# Side-chain replacements in a nanobody designed against HypA

## The starting design and its interface

The starting design was a nanobody (VHH) modelled against the hydrogenase maturation nickel metallochaperone HypA from Dethiobacter alkaliphilus. All structures and binding outcomes described here were computed rather than measured.

Target sequence: MHELSLISEVIEQVSRDACERGIEKVNSVTLTIGSLSHVQPDSLQFCFDLAKQQTILHDAALEIIKKEGNQLEIVEYEGEQAHGEHSC

Starting design: QVQLQESGGGLVQAGGSLRLSCAASGSLSSDTILGWYRQAPGKLRELVAAITSGRNAVYADSVKGRFTISRDNAKNTVYLQMNSLKAEDTAVYYCNAFDKYDGTPTSYWGQGTQVTVSS

Backbone model:
């Protein structure tokens, strides 16, 4: 499924960046998807809910914004800093 | 309250096959998604495959064409047929039951079963 591949990449990229910044828990992720893409928002949400389990995104909400174009982009994410030592 | 029990793991040669089973005890709603996740040492737990009660399935790209998820709703059991196994499939495989039917996520996990693929 195309949406699971996209969501897996999103989770990996956010996790890597969060680890580099000392963020141990992600609370939200915001994506844009192009209005001309074949990507279905409900399918992205379904895949996100499943794929985020047992990651630092396990409690994160996914927000999807449609805009013109044909691309999927991570706009931002918000998370909580680690206190003390953490590992990726 | 749901308990999940995996079985079917073990040691297998590359190119070989294994079939994992996971039986759920307790009550599952008709909206419960059953799935398999795996975790290799030093890596994050990742979704391998999941299946709805209506038998719609999703697969990770790394296993498409080689793994098949199925479920028996009468027995509350989910299966993962793993064919053409590769060394990179070596991991602990976890059964999962997930439900979000009224906005409150509920997730149950099995204890895991080891799959080791030797080359």
């Amino acid at each position: 499924m195309h949406e699971l591949s996209l969501i897996s990449e999103v989770i990996e990229q956010v996790s890597r960046d969060a680890c580099e910044r000392g963020i141990e828990k992600v609370n939200s992720v915001t994506l844009t998807i192009g209005s001309l893409s074949h990507v279905q928002p409900d399918s992205l949400q379904f895949c996100f809910d499943l794929a985020k389990q047992q990651t630092i995104l396990h409690d994160a909400a996914l927000e999807i914004i449609k805009k013109e174009g044909n691309q999927l982009e991570i706009v931002e994410y918000e998370g909580e800093q680690a206190h003390g030592e953490h590992s990726c | 309250q749901v308990q999940l029990q995996e079985s079917g793991g073990g040691l297998v040669q590359a190119g070989g096959s294994l079939r994992l089973s996971c039986a759920a005890s307790g009550s599952l709603s008709s909206d419960t998604i059953l799935g398999w996740y795996r975790q290799a040492p030093g890596k994050l737990r990742e979704l391998v495959a999941a299946i709805t009660s209506g038998r719609n399935a999703v697969y990770a790209d790394s296993v498409k064409g080689r793994f098949t998820i199925s479920r028996d709703n009468a027995k509350n059991t989910v299966y993962l047929q793993m064919n053409s196994l590769k060394a990179e499939d070596t991991a602990v495989y976890y059964c999962n039951a997930f439900d979000k039917y009224d906005g409150t996520p509920t997730s149950y996990w099995g204890q895991g079963t080891q799959v080791t693929v030797s080359s």

Residues are numbered sequentially along each chain, not by an antibody scheme. The nanobody sat against a helix of HypA bearing F46, D49 and L50, the following loop residues Q53 and Q54, and the N-terminal segment. Binder residues I33, L47, T52 and V58 covered a nonpolar patch formed by target M1, L4, F46 and L50. In CDR3, F98 lay across target D49, L50 and Q53, and K100 formed a salt bridge with D49.

Binder Y37, N96 and S107 were hydrogen bonded to target Q53, and Y37 also to the backbone of target L50. Elsewhere in the framework, W109 rested on target Q53 and Q54, R45 lay against Q54, and D61 made a hydrogen bond to target S5.

Each mutant was made from, and compared with, the best design so far, called the reference. Initially this was the starting design.

## CDR3 at target Q53, with CDR1 and CDR2

The mutant Y59L/N96S altered binder Y59, which grazed target M1 and L4, and binder N96, a hydrogen-bond partner of target Q53. It yielded a binder predicted to grip the target far less firmly than the reference. No reliable bound arrangement emerged. Serine may have been too short to reach Q53, although the effects of the two replacements could not be separated.

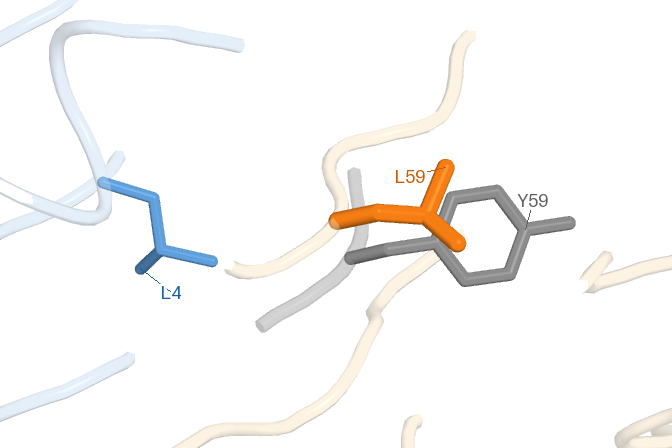
Y59L is shown near target L4, with the old side chain in gray, the new one in orange and the target in blue. Dashes in these pictures mark polar contacts in a single prediction; some don't hold up in repeat predictions, and the text doesn't count them.

N96K/F98L changed the same asparagine together with binder F98, whose ring covered target D49, L50 and Q53. In the prediction, the pair seemed to hurt binding severely, and the nanobody could not be placed with confidence. A long, charged lysine may have fitted poorly beside Q53, and leucine lacks the flat face of phenylalanine.

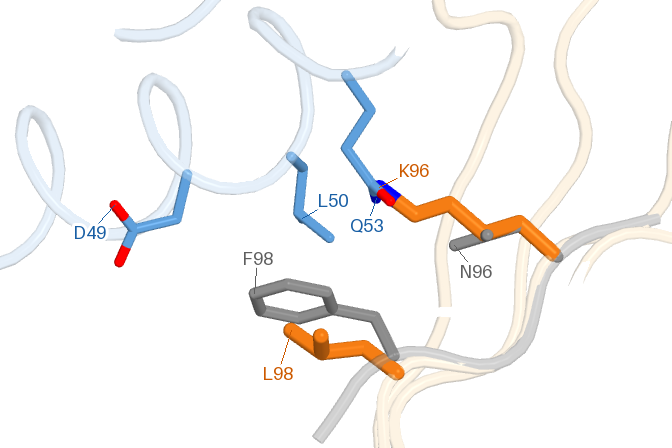
N96K/F98L is laid onto the reference pose beside target D49, L50 and Q53.

I33W/F98T enlarged binder I33, which touched target F46 and L50, and put a small polar residue in place of the ring over target D49, L50 and Q53. It appeared to impair predicted binding greatly. The new contacts were uncertain, but crowding by tryptophan and loss of the ring's packing were both plausible causes.

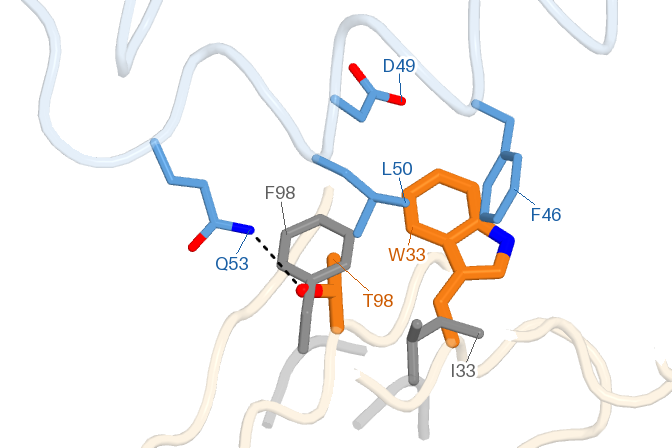
I33W/F98T is shown with target F46, D49, L50 and Q53.

Y59S/N96H again changed the tyrosine that brushed target M1 and L4 and the asparagine bonded to target Q53. With these replacements, the complex was expected to be much less stable, and its geometry was unresolved. Histidine can form hydrogen bonds, but its bulkier ring may not have reproduced the geometry of the amide. A contribution from Y59S could not be excluded.

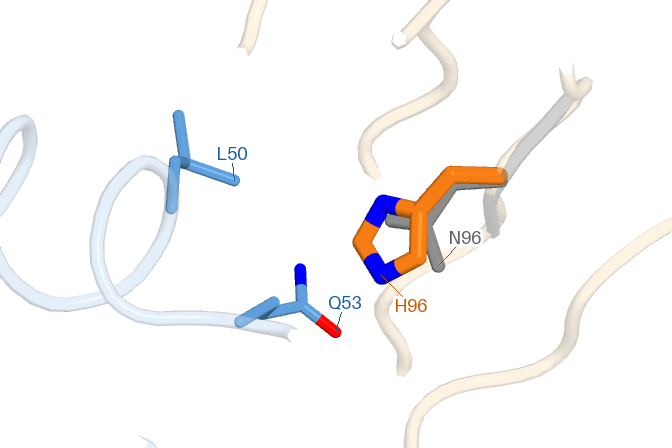
N96H is superimposed on the reference pose near target L50 and Q53.

The single replacement F98R put arginine where phenylalanine had lain on target D49, L50 and Q53. Its computed effect on binding was strongly unfavorable, with no dependable pose. Although arginine could in principle pair with D49, the result suggested that aromatic packing on this surface was worth more than an added positive charge.

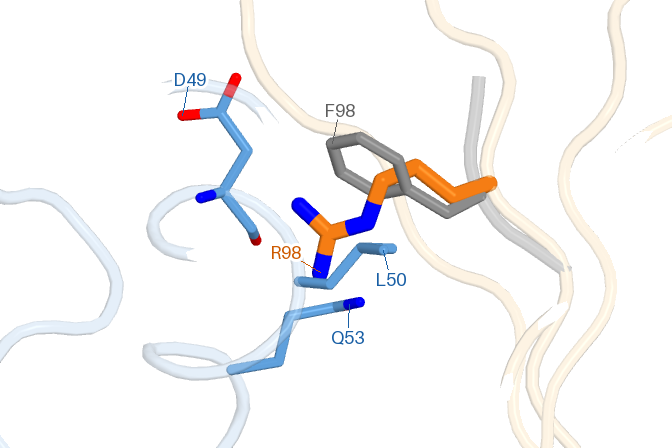
F98R is laid onto the reference pose with target D49, L50 and Q53.

N96G/F98L removed the side chain bonded to target Q53 and exchanged the ring over target D49, L50 and Q53 for leucine. The resulting binder was predicted to hold the target far more weakly, and its placement was unclear. Glycine has no side chain to crowd the site, so lost contacts or a more flexible backbone were likelier explanations. The starting design remained the reference.

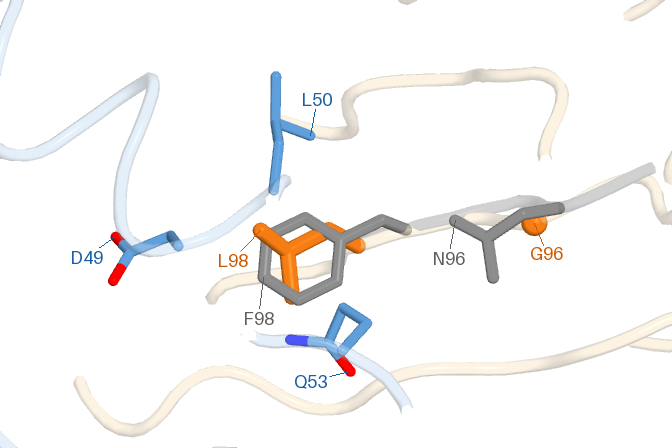
N96G/F98L is shown beside target D49, L50 and Q53.

## CDR1 and the contacts along the target helix

D31N neutralized a CDR1 aspartate that had no persistent contact with the target. It seemed to help predicted binding, and this mutant became the reference. N31 made no lasting contact either, so the contacts did not explain the gain. Removing a negative charge may have eased long-range repulsion from this acidic target.

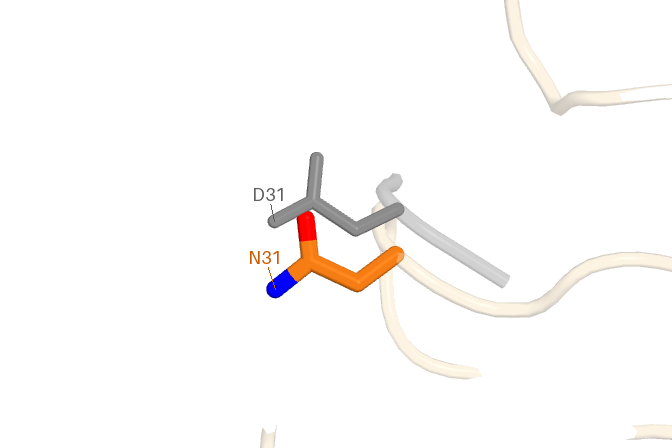
D31N is shown with no target residue close enough to be drawn.

I33M/V58T/F98N/K100R changed four binder residues: I33 on target F46 and L50, V58 on target M1 and F46, F98 on target D49, L50 and Q53, and K100, the salt-bridge partner of D49. The set appeared to weaken modelled binding sharply and gave no trustworthy pose. Arginine kept the positive charge, but threonine and asparagine brought polar groups to packing positions, which may have been costly. No single replacement could be blamed.

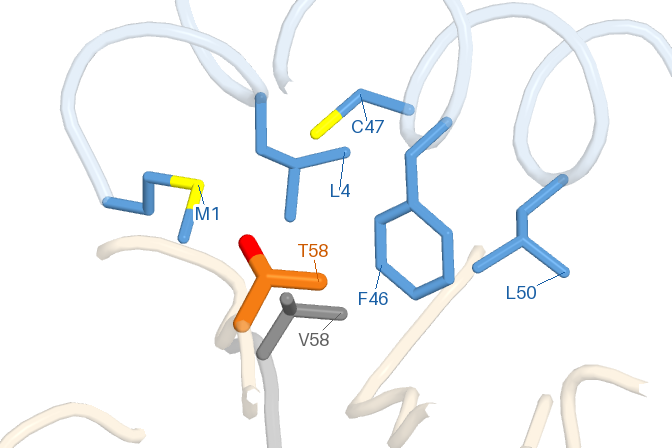
V58T is shown with target M1, L4, F46, C47 and L50.

V58Y/N96A/F98Y/S107L enlarged the valine on target M1 and F46, added a hydroxyl to the ring over target D49, L50 and Q53, and replaced both CDR3 hydrogen-bond partners of Q53. A binder carrying these changes was predicted to form a far less stable complex. Its contacts could not be assigned. Neither the alanine nor the leucine side chain can hydrogen bond to glutamine, which offered one explanation, and added bulk at binder position 58 offered another.

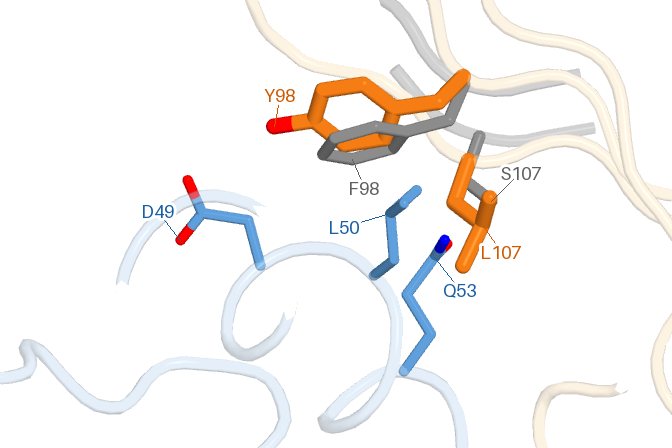
F98Y and S107L are overlaid on the reference pose beside target D49, L50 and Q53.

S107N alone exchanged the serine bonded to target Q53 for a larger polar residue. The predicted effect was highly unfavorable, and no well-defined complex was obtained. Asparagine can also donate and accept hydrogen bonds, so polarity alone was apparently insufficient. The site probably depended on the small size and short reach of serine.

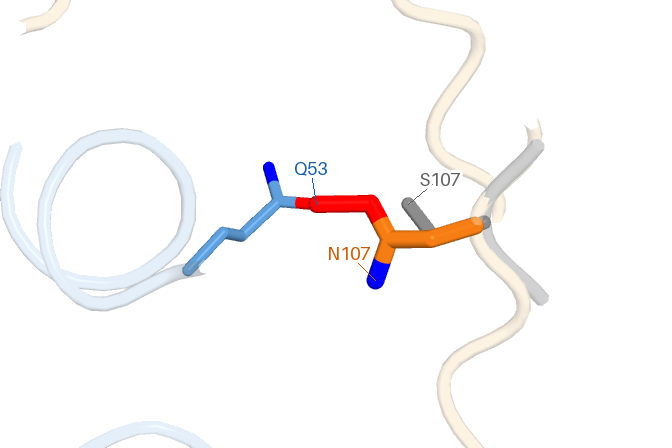
S107N is shown next to target Q53.

F98Y/D99S added a hydroxyl to the ring on target D49, L50 and Q53 and removed the adjacent binder aspartate, which had no stable target contact. It yielded a binder predicted to grip the target more firmly, and both replacements joined D31N in the reference. Y98 covered the same residues as phenylalanine had, S99 made no regular contact, and binder K100 ceased to pack against target D49. The contacts therefore did not account for the gain. Tyrosine may simply have preserved the aromatic packing while the loss of another negative charge helped, but neither replacement was tested alone.

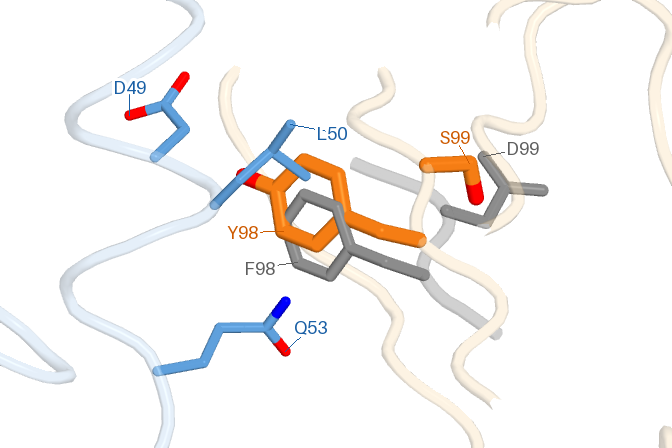
F98Y/D99S is shown with target D49, L50 and Q53.

S29P placed proline at a CDR1 position with no sustained target contact. It seemed roughly neutral for predicted binding and was not carried forward. P29 likewise did not engage the target, and the loop apparently accepted a more constrained backbone without benefiting from it.

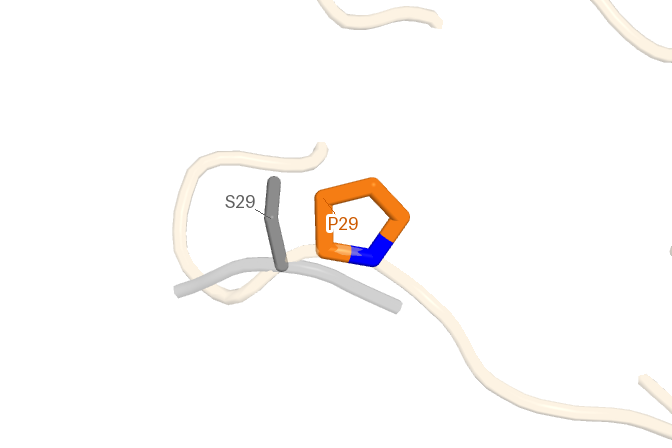
S29P is shown without target residues, as none lay near enough to draw.

## The patch around target L4 and F46, and the adjoining CDR3 site

I33T/Y59A/Y98F/Y101T shortened binder I33, which touched target F46 and L50, and binder Y59, which skimmed target L4. It also restored phenylalanine over target D49, L50 and Q53 and replaced binder Y101, which had no consistent contact. The combination appeared to improve predicted binding and became the reference.

T33 kept the contact with target L50 but not F46, A59 still skimmed L4, F98 covered the same surface as tyrosine had, and T101 remained unengaged. Elsewhere, binder V58 gained packing on target L4, and binder K100 packed on target D49 again. Smaller side chains may have let the nanobody settle more favorably, although the credit could not be divided among the four replacements.

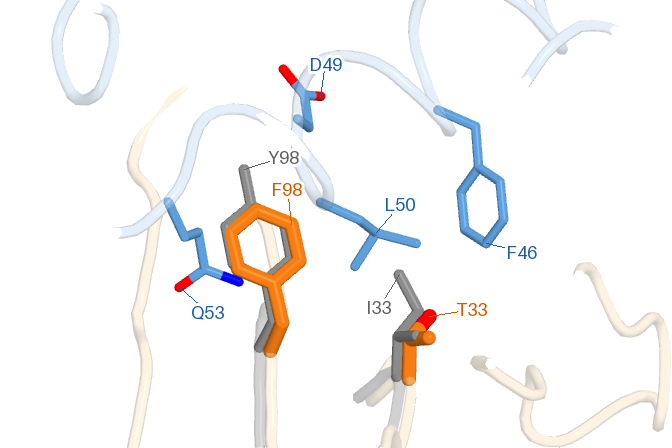
I33T and Y98F are shown with target F46, D49, L50 and Q53.

A50L/A59G/F98Y/S107D altered binder A50 and A59, which lightly touched target L50 and L4, respectively. It also changed the ring over target D49, L50 and Q53 and the serine bonded to Q53. With this set, the complex was expected to be much less stable, and no credible pose was found. Tyrosine had been accommodated at position 98 before, so suspicion fell more on the larger, charged aspartate at 107, in line with S107N. The new leucine or glycine could also have contributed.

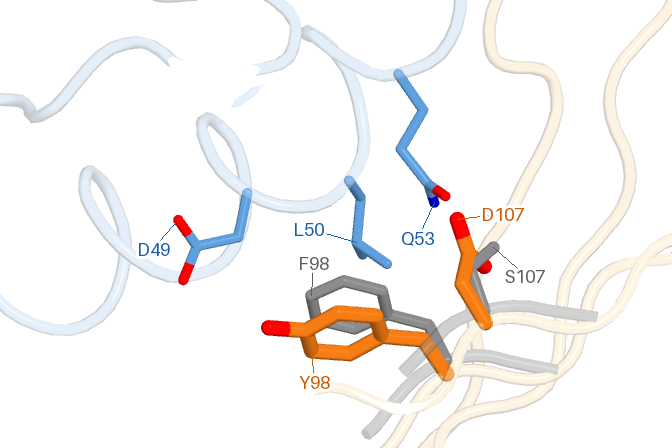
F98Y and S107D are placed on the reference pose near target D49, L50 and Q53.

V58K put lysine in place of the CDR2 valine that now rested on target L4. Its computed effect on binding was strongly unfavorable. The nanobody shifted, K58 lay against target F46 and C47 instead, and binder K100 lost its packing on target D49. A long, charged side chain probably suited this nonpolar patch poorly. As with F98R, adding positive charge at a packing position did not pay, despite the acidity of the target.

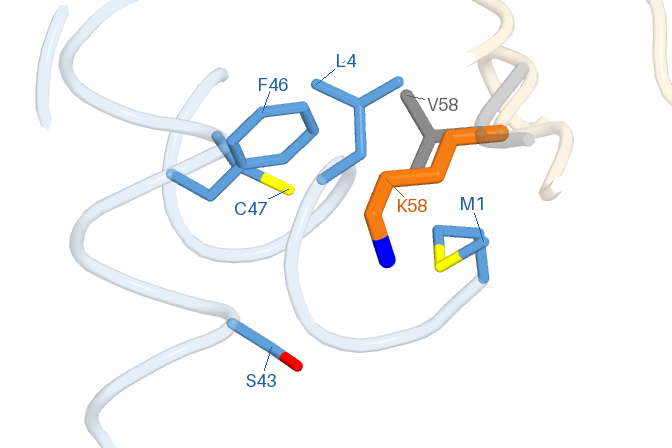
V58K is shown with target M1, L4, S43, F46 and C47.

N96R/S107E replaced both CDR3 hydrogen-bond partners of target Q53 with long, charged residues. It appeared to impair modelled binding severely and left the bound arrangement undetermined. Both side chains were probably too large to recreate the close polar contacts around the glutamine.

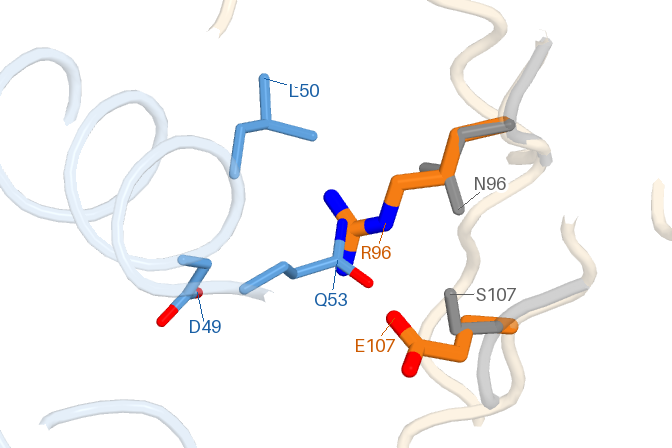
N96R/S107E is laid onto the reference pose beside target D49, L50 and Q53.

## The interface as a whole

The best design was the reference established by I33T/Y59A/Y98F/Y101T. It differed from the start by D31N/I33T/Y59A/D99S/Y101T, with position 98 back at phenylalanine. It was predicted to bind far better than the starting design, although confidence in its modelled interface was only moderate.

Final design: QVQLQESGGGLVQAGGSLRLSCAASGSLSSNTTLGWYRQAPGKLRELVAAITSGRNAVAADSVKGRFTISRDNAKNTVYLQMNSLKAEDTAVYYCNAFSKTDGTPTSYWGQGTQVTVSS

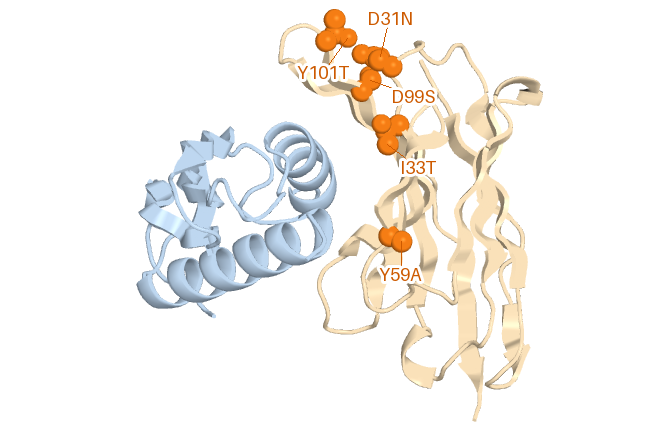
The final complex is shown with the target in pale blue, the binder in pale orange and the side chains that differ from the start as orange spheres.

The predictions favored an aromatic ring at binder position 98, lying across target D49, L50 and Q53. Phenylalanine and tyrosine each appeared in an improved design, whereas every mutant with a nonaromatic residue there fared much worse. They also favored compact, neutral hydrogen-bond partners for target Q53, namely binder S107 and N96. Even asparagine was poorly tolerated at 107. Every mutant that changed N96 fell far behind, though that position was never varied alone.

On the nonpolar patch, the favored design used binder V58 and L47 against target L4, T52 against target F46, and T33 against target L50. It kept the salt bridge from binder K100 to target D49 and the framework contacts of Y37, R45, D61 and W109, whose individual importance was not tested.

Predicted gains came with the removal of acidic residues outside the contact surface, at binder positions 31 and 99, and with a combined change that included smaller side chains at 33, 59 and 101. The predictions thus favored adjusting the periphery while preserving the core, and avoiding lysine at 58, loss of the ring at 98, and larger or charged side chains around target Q53.